Interviewer: The target is Protein sleepless from Meganyctiphanes norvegica: MKLLLTAVALAALIHQCTSQRGVKCYRCCNDLSTCPNEPLDPDCGNPHYSNPDYLYSRFNWDYCVTQVFTDGYNEGTVYRDSNVGFRNTDDDCNVWDGGVSCYCHEDACNTNLCEHCLT

The starting binder is a 124-residue nanobody: QVQLVESGGGLVQAGGSLTLSCVASGRPRFLAIQGWFRQAPGKEREFVAAIDSPDGITNYADSVKGRFTISRDDAKNTVYLQMNSLKPEETAVYYCAASYLIIDYGDAEDYSYWGQGTQVTVSS

A model of the two together, with the target as the first chain:
């Protein structure tokens, strides 16, 4: 009994130590040619995206991203994911000639199409 | 959709400099991230530098900060890696990589497009 309780407690501690929390983000893309390495959901481009099957927790990320392509051969592609790294600015919006990306810092927040960045 | 071709590799003495070039063709418009990786024999491919196309923000591996500079010329669809003060341990094949997506710049598995590589050899 004492050894079984110790083994179960140790397994629980190992599970806790090997789990790493980050912001939970939707991860999807609606076009395989633009996003060959990402989970496909044809509905990834829907406004107010909320498919719980695509809500992921990944190691080492600070925020969620939505990227919307508004011009070129990729026009109409929507990509959602978690991210660390490039964004070191106060602005949660990035608009360029191929589209828009926007960032948010709470679980499941990457549900929009970055509309607030285009006004 | 994108083809990447590296050039500028070669043999250089320790302490010397090289500039690598990566020319993108096909449909390089709207690439979001372009980066450089390197692989020495028997080692895993490791991150060197990346540049974000929307903002021009750059990131470097700790081992090259202050010595290497990544830059971009949009008119030529070309990304450069200026390597100064080269060390023998930087002998490797250098690869250019790109993605349309705003990915984690240090994760090689996330990049969609890769060049064939250019050899850099630093002699002591």
């Amino acid at each position: 009994m004492k050894l079984l309780l110790t083994a179960v407690a140790l397994a629980a501690l190992i599970h806790q130590c090997t789990s790493q929390r980050g912001v939970k983000c939707y991860r999807c893309c609606n076009d395989l040619s633009t996003c060959p390495n990402e989970p496909l959901d044809p509905d990834c481009g829907n406004p107010h995206y909320s498919n719980p099957d695509y809500l992921y927790s990944r190691f080492n990320w600070d925020y969620c991203v939505t990227q919307v392509f508004t011009d070129g051969y990729n026009e109409g592609t929507v990509y959602r994911d978690s991210n660390v790294g490039f964004r070191n600015t106060d602005d949660d919006c990035n608009v360029w000639d191929g589209g828009v990306s926007c960032y948010c810092h709470e679980d499941a927040c990457n549900t929009n199409l970055c509309e607030h960045c285009l006004t | 959709q994108v083809q990447l071709v590296e050039s500028g590799g070669g043999l250089v003495q320790a302490g010397g400099s090289l500039t690598l070039s990566c020319v993108a063709s096909g449909r390089p418009r709207f690439l979001a991230i372009q980066g450089w990786f390197r692989q020495a024999p028997g080692k895993e491919r490791e991150f060197v530098a990346a540049i974000d196309s929307p903002d021009g923000i750059t990131n470097y591996a700790d081992s090259v900060k202050g010595r290497f500079t990544i830059s971009r010329d949009d008119a030529k669809n070309t990304v450069y890696l200026q390597m100064n003060s080269l060390k023998p341990e930087e002998t490797a094949v250098y690869y250019c990589a790109a993605s349309y997506l705003i990915i984690d710049y240090g994760d090689a598995e996330d990049y969609s497009y890769w060049g064939q590589g250019t050899q850099v050899t630093v002699s002591s």

Where do they meet?

Designer: All structures and binding effects here are computed, not measured. Numbering is sequential, without an antibody scheme. The binder's CDR3 loop makes backbone hydrogen bonds to target strand residues Gln67 and Asn83, and rests against Phe69 and Tyr79. CDR1 meets the target loop around Asp71, while CDR2 reaches Phe86, Arg87, Asn94 and Trp96.

Interviewer: What does F30Y+Y100L do to the strength of the complex?

Designer: It is predicted to strengthen it, so this mutant becomes the baseline. In CDR1, Tyr30 lies against target Trp96, whereas phenylalanine touched Asp71, Gly72, Asp97 and Gly98. In CDR3, Leu100 gives up target Thr34 but keeps Phe69 and the backbone bond to Gln67, suggesting that a ring is dispensable there.

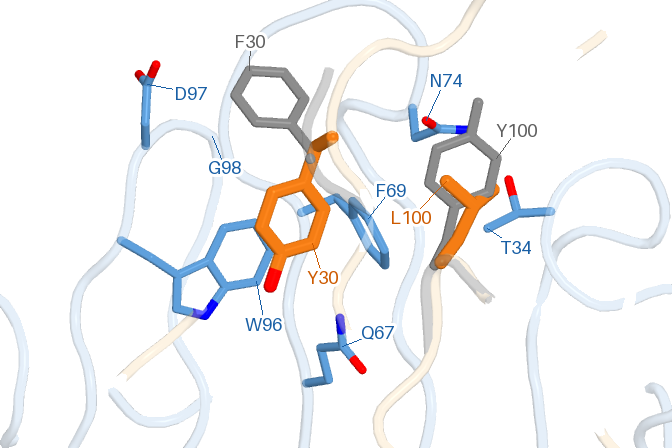
F30Y+Y100L, with old side chains gray, new ones orange, and target residues including Gln67, Phe69 and Trp96 blue. Only one of the repeated predictions is pictured each time, with dashes for its possible hydrogen bonds; the text follows the consensus of the predictions, so the two can differ.

Interviewer: Would you expect P54L+I103L+D104S to destabilise the complex?

Designer: Yes, it is likely destabilised, and the baseline stays. Leu54 in CDR2 adds contact with target Trp96. In CDR3, Leu103 keeps the backbone bond to target Asn83, and Ser104, like aspartate, only grazes the surface. These contacts don't explain the loss.

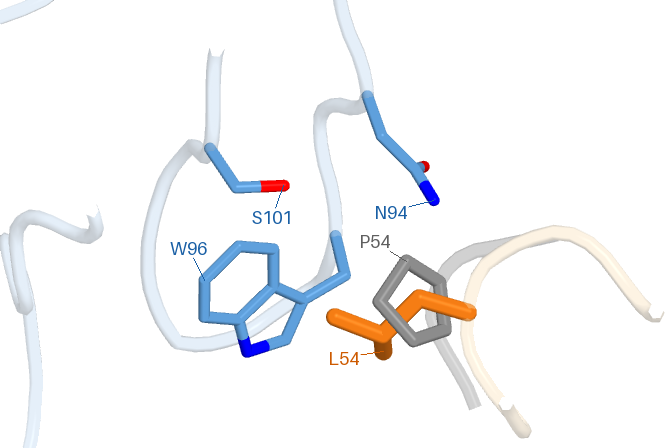
P54L beside target Asn94, Trp96 and Ser101.

Interviewer: What happens to affinity with D55G+D104H+D110K?

Designer: Predicted affinity rises, and all three are kept. Gly55 gives up a salt bridge to target Arg87, but His104 now settles against target Trp61 and Val84. In CDR3, Lys110 replaces an unengaged aspartate and pairs with target Glu38 and Asp81, despite the target's nearby Arg27 and Arg58. Matching those acids plausibly helps, though no substitution is isolated.

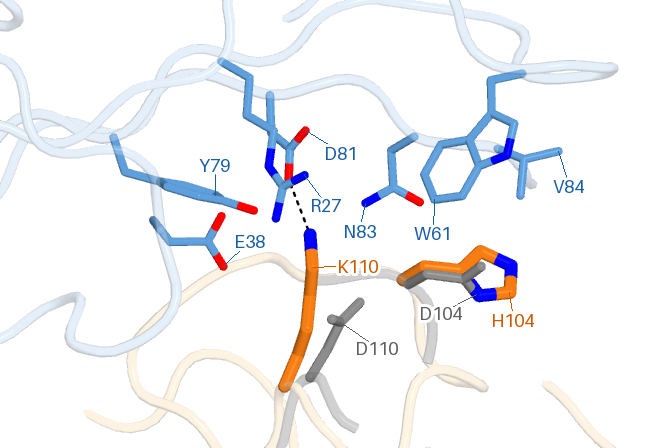
D110K+D104H among target Glu38, Trp61, Asp81 and Val84.

Interviewer: Is binding enhanced by P54E+I103R?

Designer: No, predicted binding is greatly diminished. Glu54 keeps target Trp96 but loses Asn94. Arg103 gains a salt bridge to target Glu38, while binder Lys110 loses its bridge to Asp81. The two positive side chains may compete for one acidic patch.

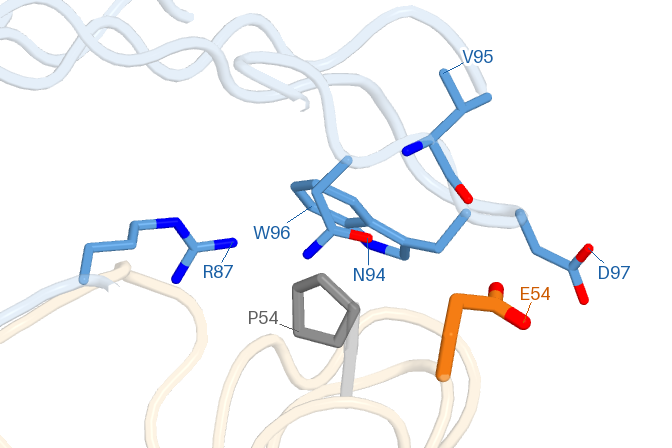
P54E near target Arg87, Asn94 and Trp96.

Interviewer: Would P54A+L101I tighten or loosen the grip?

Designer: Loosen it, by the prediction. The smaller Ala54 loses target Trp96. Ile101 keeps leucine's contacts with target Cys35, Phe69 and Tyr79 and adds Gln67, but binder Lys110 again loses target Asp81. Either loss could matter.

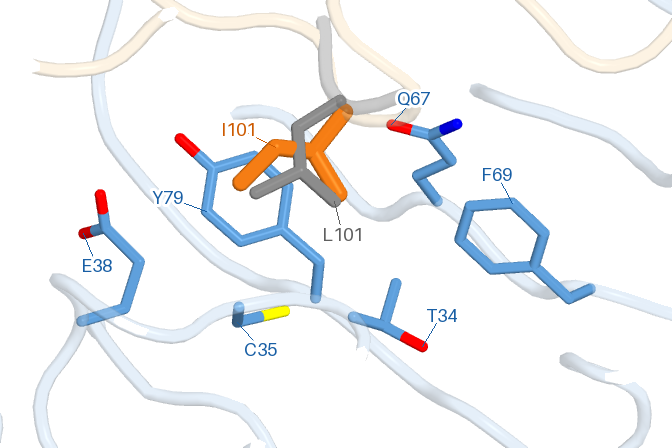
L101I with target Cys35, Gln67, Phe69 and Tyr79.

Interviewer: How does Y30S+I102L+K110R affect the complex's strength?

Designer: The modelled complex is stronger, giving a new baseline. Ser30 sheds tyrosine's packing but still hydrogen-bonds to target Asp71. Leu102 keeps both backbone bonds and moves its packing from target Gln67 and Trp96 to Tyr103. Arg110 retains both salt bridges and adds a hydrogen bond to target Tyr79, as its broad guanidinium group allows. Binder Arg27 also gains a bridge to Asp71, so the credit may be shared.

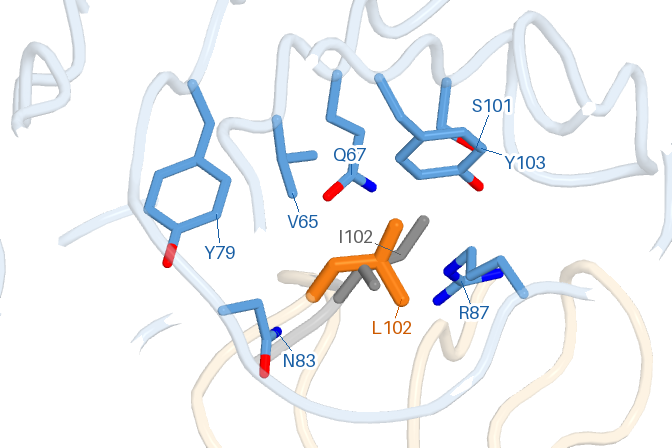
I102L among target Gln67, Asn83 and Tyr103.

Interviewer: Should R29L+P54S destabilise the complex?

Designer: Yes, lower stability is expected. Leu29 in CDR1 still touches target Asp97 but cannot form arginine's salt bridge. Ser54 merely brushes target Asn94, losing proline's packing there and on Trp96, along with a backbone bond to Arg87.

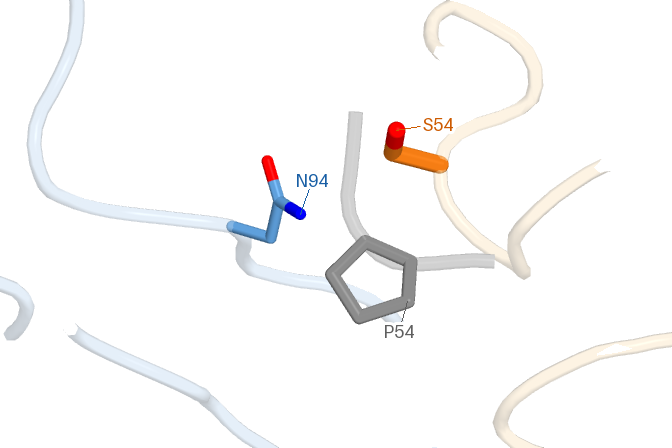
P54S beside target Asn94, with the old binder laid onto the new pose.

Interviewer: Where does affinity go with I103V+R110Y?

Designer: Computed affinity falls. Val103 preserves the backbone bond to target Asn83, but Tyr110 loses the links to target Glu38, Asp81 and Tyr79. A neutral ring seems a poor partner for that acidic patch.

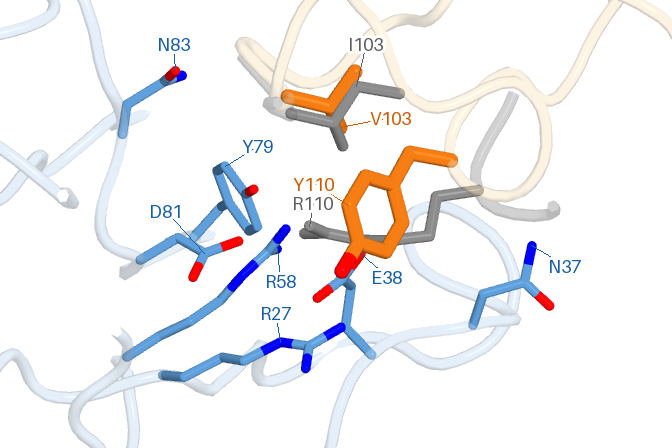
R110Y+I103V with target Glu38, Tyr79, Asp81 and Asn83.

Interviewer: Does R27L+I103V enhance binding?

Designer: No, it is predicted to diminish it. Val103 again holds its backbone bond, but Leu27 loses arginine's contacts with target Asp71, Tyr73 and Asn74. Binder Arg29 and Ser30 also release their partners, suggesting that Arg27 helps position CDR1.

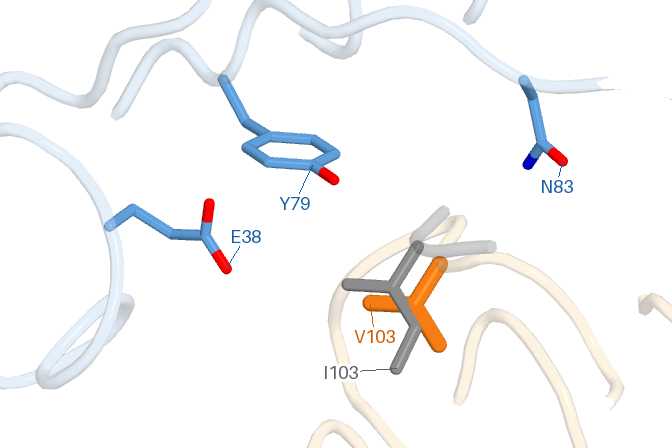
I103V near target Glu38, Tyr79 and Asn83.

Interviewer: Is the grip tighter or looser with R27L+L100D?

Designer: Much looser, in the model. Leu27 keeps only target Tyr73, and CDR1's polar links to Asp71 and Asp97 disappear. Asp100 retains leucine's contacts and adds a hydrogen bond to Tyr73, but placing a charge against target Phe69 probably carries a cost for shedding water.

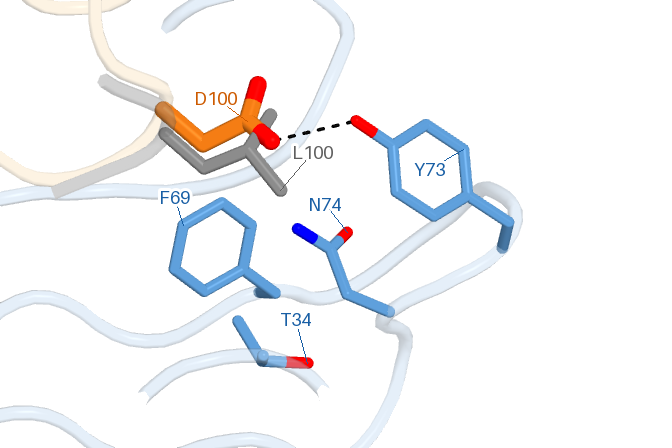
L100D beside target Phe69 and Tyr73.

Interviewer: What does H104Y+S112I do to the complex?

Designer: It is expected to strengthen it, and both join the baseline. Tyr104 covers target Trp61 and Val84 as histidine did, with a larger ring. Late in CDR3, Ile112 rests on target Pro36, which serine hardly reached. Added nonpolar contact may help, as may a new salt bridge from binder Asp107 to target Arg58.

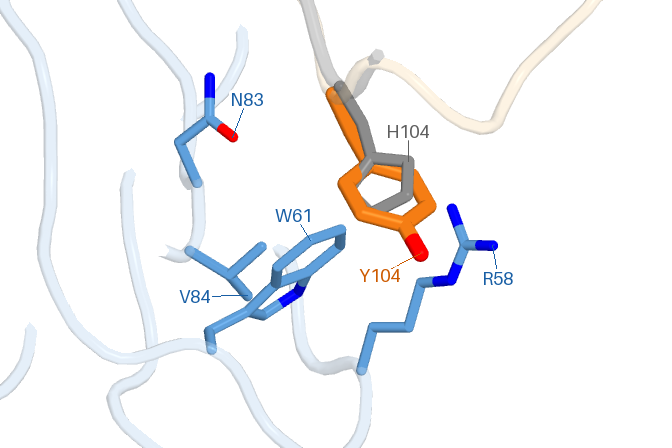
H104Y with target Arg58, Trp61 and Val84.

Interviewer: Would you expect P54T+G55N+E109L to cost stability?

Designer: Yes, the complex is likely destabilised. Thr54 still contacts target Asn94 and Trp96, while binder positions 55 and 109 remain peripheral. The cost may be indirect: binder Ser53 loses target Trp96, and binder Asp107 loses Arg58.

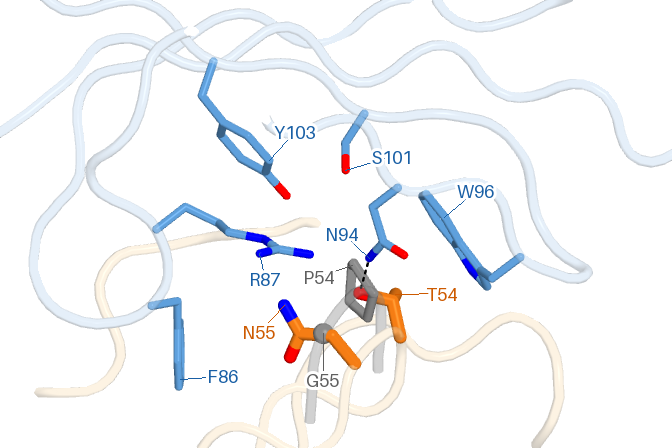
P54T+G55N near target Arg87, Asn94 and Trp96.

Interviewer: What happens to affinity when I103F+D107N+R110Y is introduced?

Designer: Predicted affinity falls sharply. Phe103 keeps its backbone bond, but Asn107 loses target Arg58. Tyr110 hydrogen-bonds to target Arg27 and Arg58 while abandoning Glu38, Asp81 and Tyr79. Those neutral bonds apparently cannot replace the salt bridges.

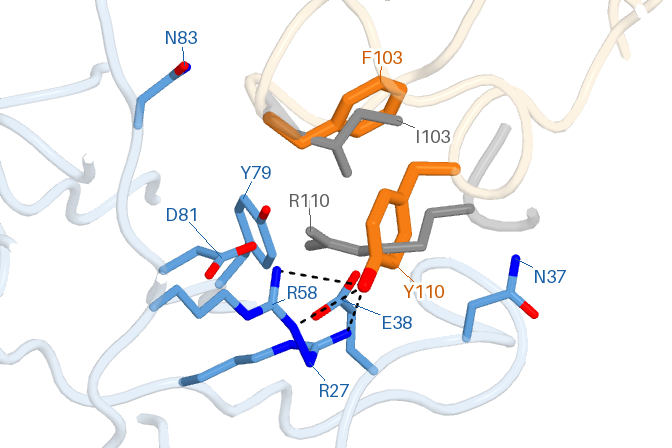
R110Y+I103F among target Arg27, Glu38, Arg58 and Asp81.

Interviewer: Is binding enhanced in the D52E+I57W+I103V mutant?

Designer: No, modelled binding is diminished. In CDR2, Glu52 preserves the bridge to target Arg87, and Trp57, despite its bulk, still only skims Phe86 and Arg87. Val103 keeps its backbone bond. Binder Asp107 loses target Arg58, but otherwise the contacts explain little.

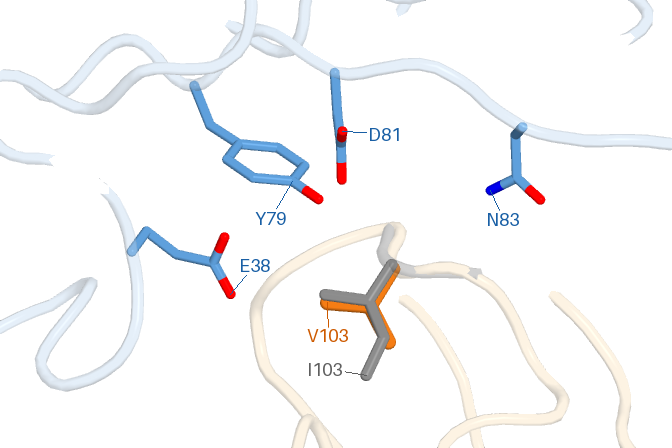
I103V with target Glu38, Tyr79, Asp81 and Asn83.

Interviewer: Would S30T+Y104K tighten or loosen the hold?

Designer: Neither, by the prediction, so the baseline stands. Thr30 trades the hydrogen bond to target Asp71 for packing against Asp71 and Gly98. Lys104 keeps target Val84 but loses Trp61, and binder Asp107's bridge goes too. Those contacts therefore seem negotiable, unless the substitutions offset each other.

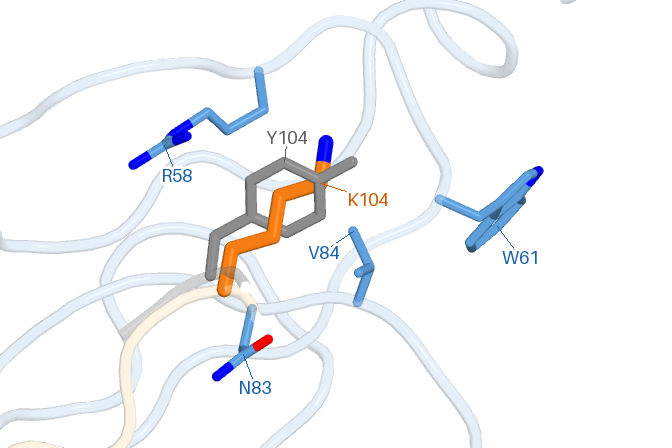
Y104K beside target Arg58, Trp61 and Val84.

Interviewer: What does L102I+R110F do to binding strength?

Designer: It weakens the computed complex. Ile102 exchanges target Tyr103 for Val65, Gln67 and Trp96. Phe110 touches target Trp61 in place of arginine's polar partners. Binder Ile103's backbone bond and Asp107's bridge also vanish, so the disruption appears to spread along CDR3.

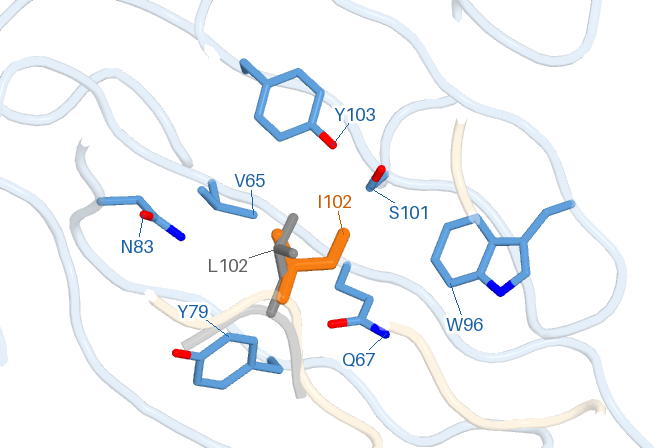
L102I among target Val65, Gln67, Trp96 and Tyr103.

Interviewer: Would R27W+L102N+R110G destabilise the complex?

Designer: Yes, severe destabilisation is predicted. Trp27 and Gly110 lose the arginines' salt bridges and find no lasting contact. Polar Asn102 loses target Tyr103 and swaps its backbone bonds with Gln67 and Asn83 for one with Tyr63. The binder shifts, plausibly because several anchors go together.

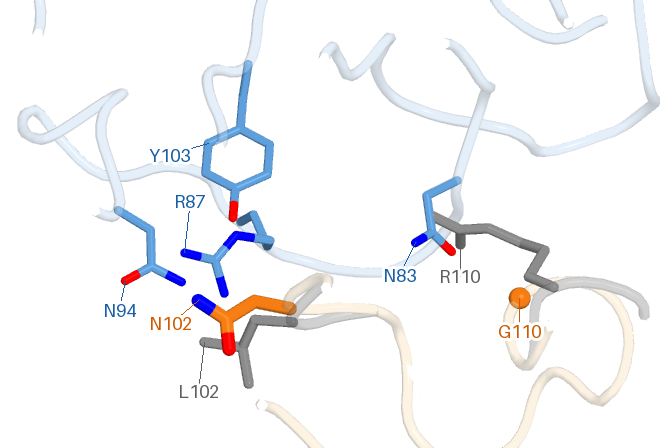
L102N+R110G with target Asn83, Arg87, Asn94 and Tyr103, the old binder laid onto the new pose.

Interviewer: Which design comes out best overall?

Designer: The baseline carrying F30S+D55G+Y100L+I102L+D104Y+D110R+S112I, which is predicted to bind far better than the start, with a confidently modelled interface: QVQLVESGGGLVQAGGSLTLSCVASGRPRSLAIQGWFRQAPGKEREFVAAIDSPGGITNYADSVKGRFTISRDDAKNTVYLQMNSLKPEETAVYYCAASLLLIYYGDAERYIYWGQGTQVTVSS

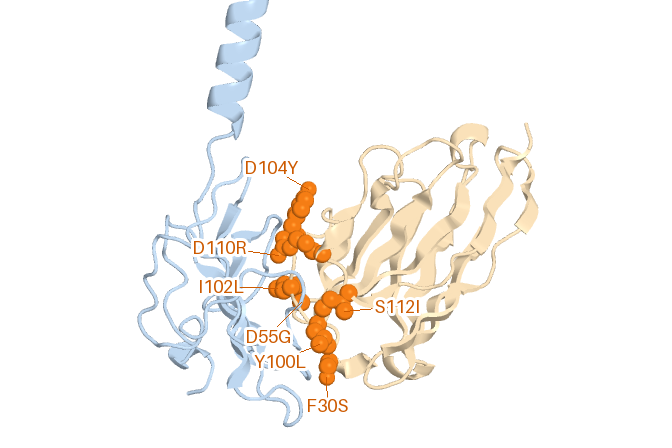
The final complex, with the target pale blue, the binder pale orange and side chains that differ from the start as orange spheres.

Interviewer: What does this target want from a binder?

Designer: The predictions favor a CDR3 whose backbone bonds to target Gln67 and Asn83, with leucines at binder positions 100 to 102 against target Phe69, Tyr79 and Tyr103. They favor a positive side chain at 110, with arginine reaching target Glu38, Asp81 and Tyr79. In CDR1, Arg27 and Arg29 suit target Asp71 and Asp97. A ring at binder position 104 and a nonpolar residue at 112 fit well, although 104 and 30 appear tolerant.

They disfavor removing those arginines, putting aspartate at 100 or asparagine at 102, and replacing binder Pro54 or Ile103. Every mutant doing so fares worse in prediction, but each carries several substitutions, so these preferences remain inferences.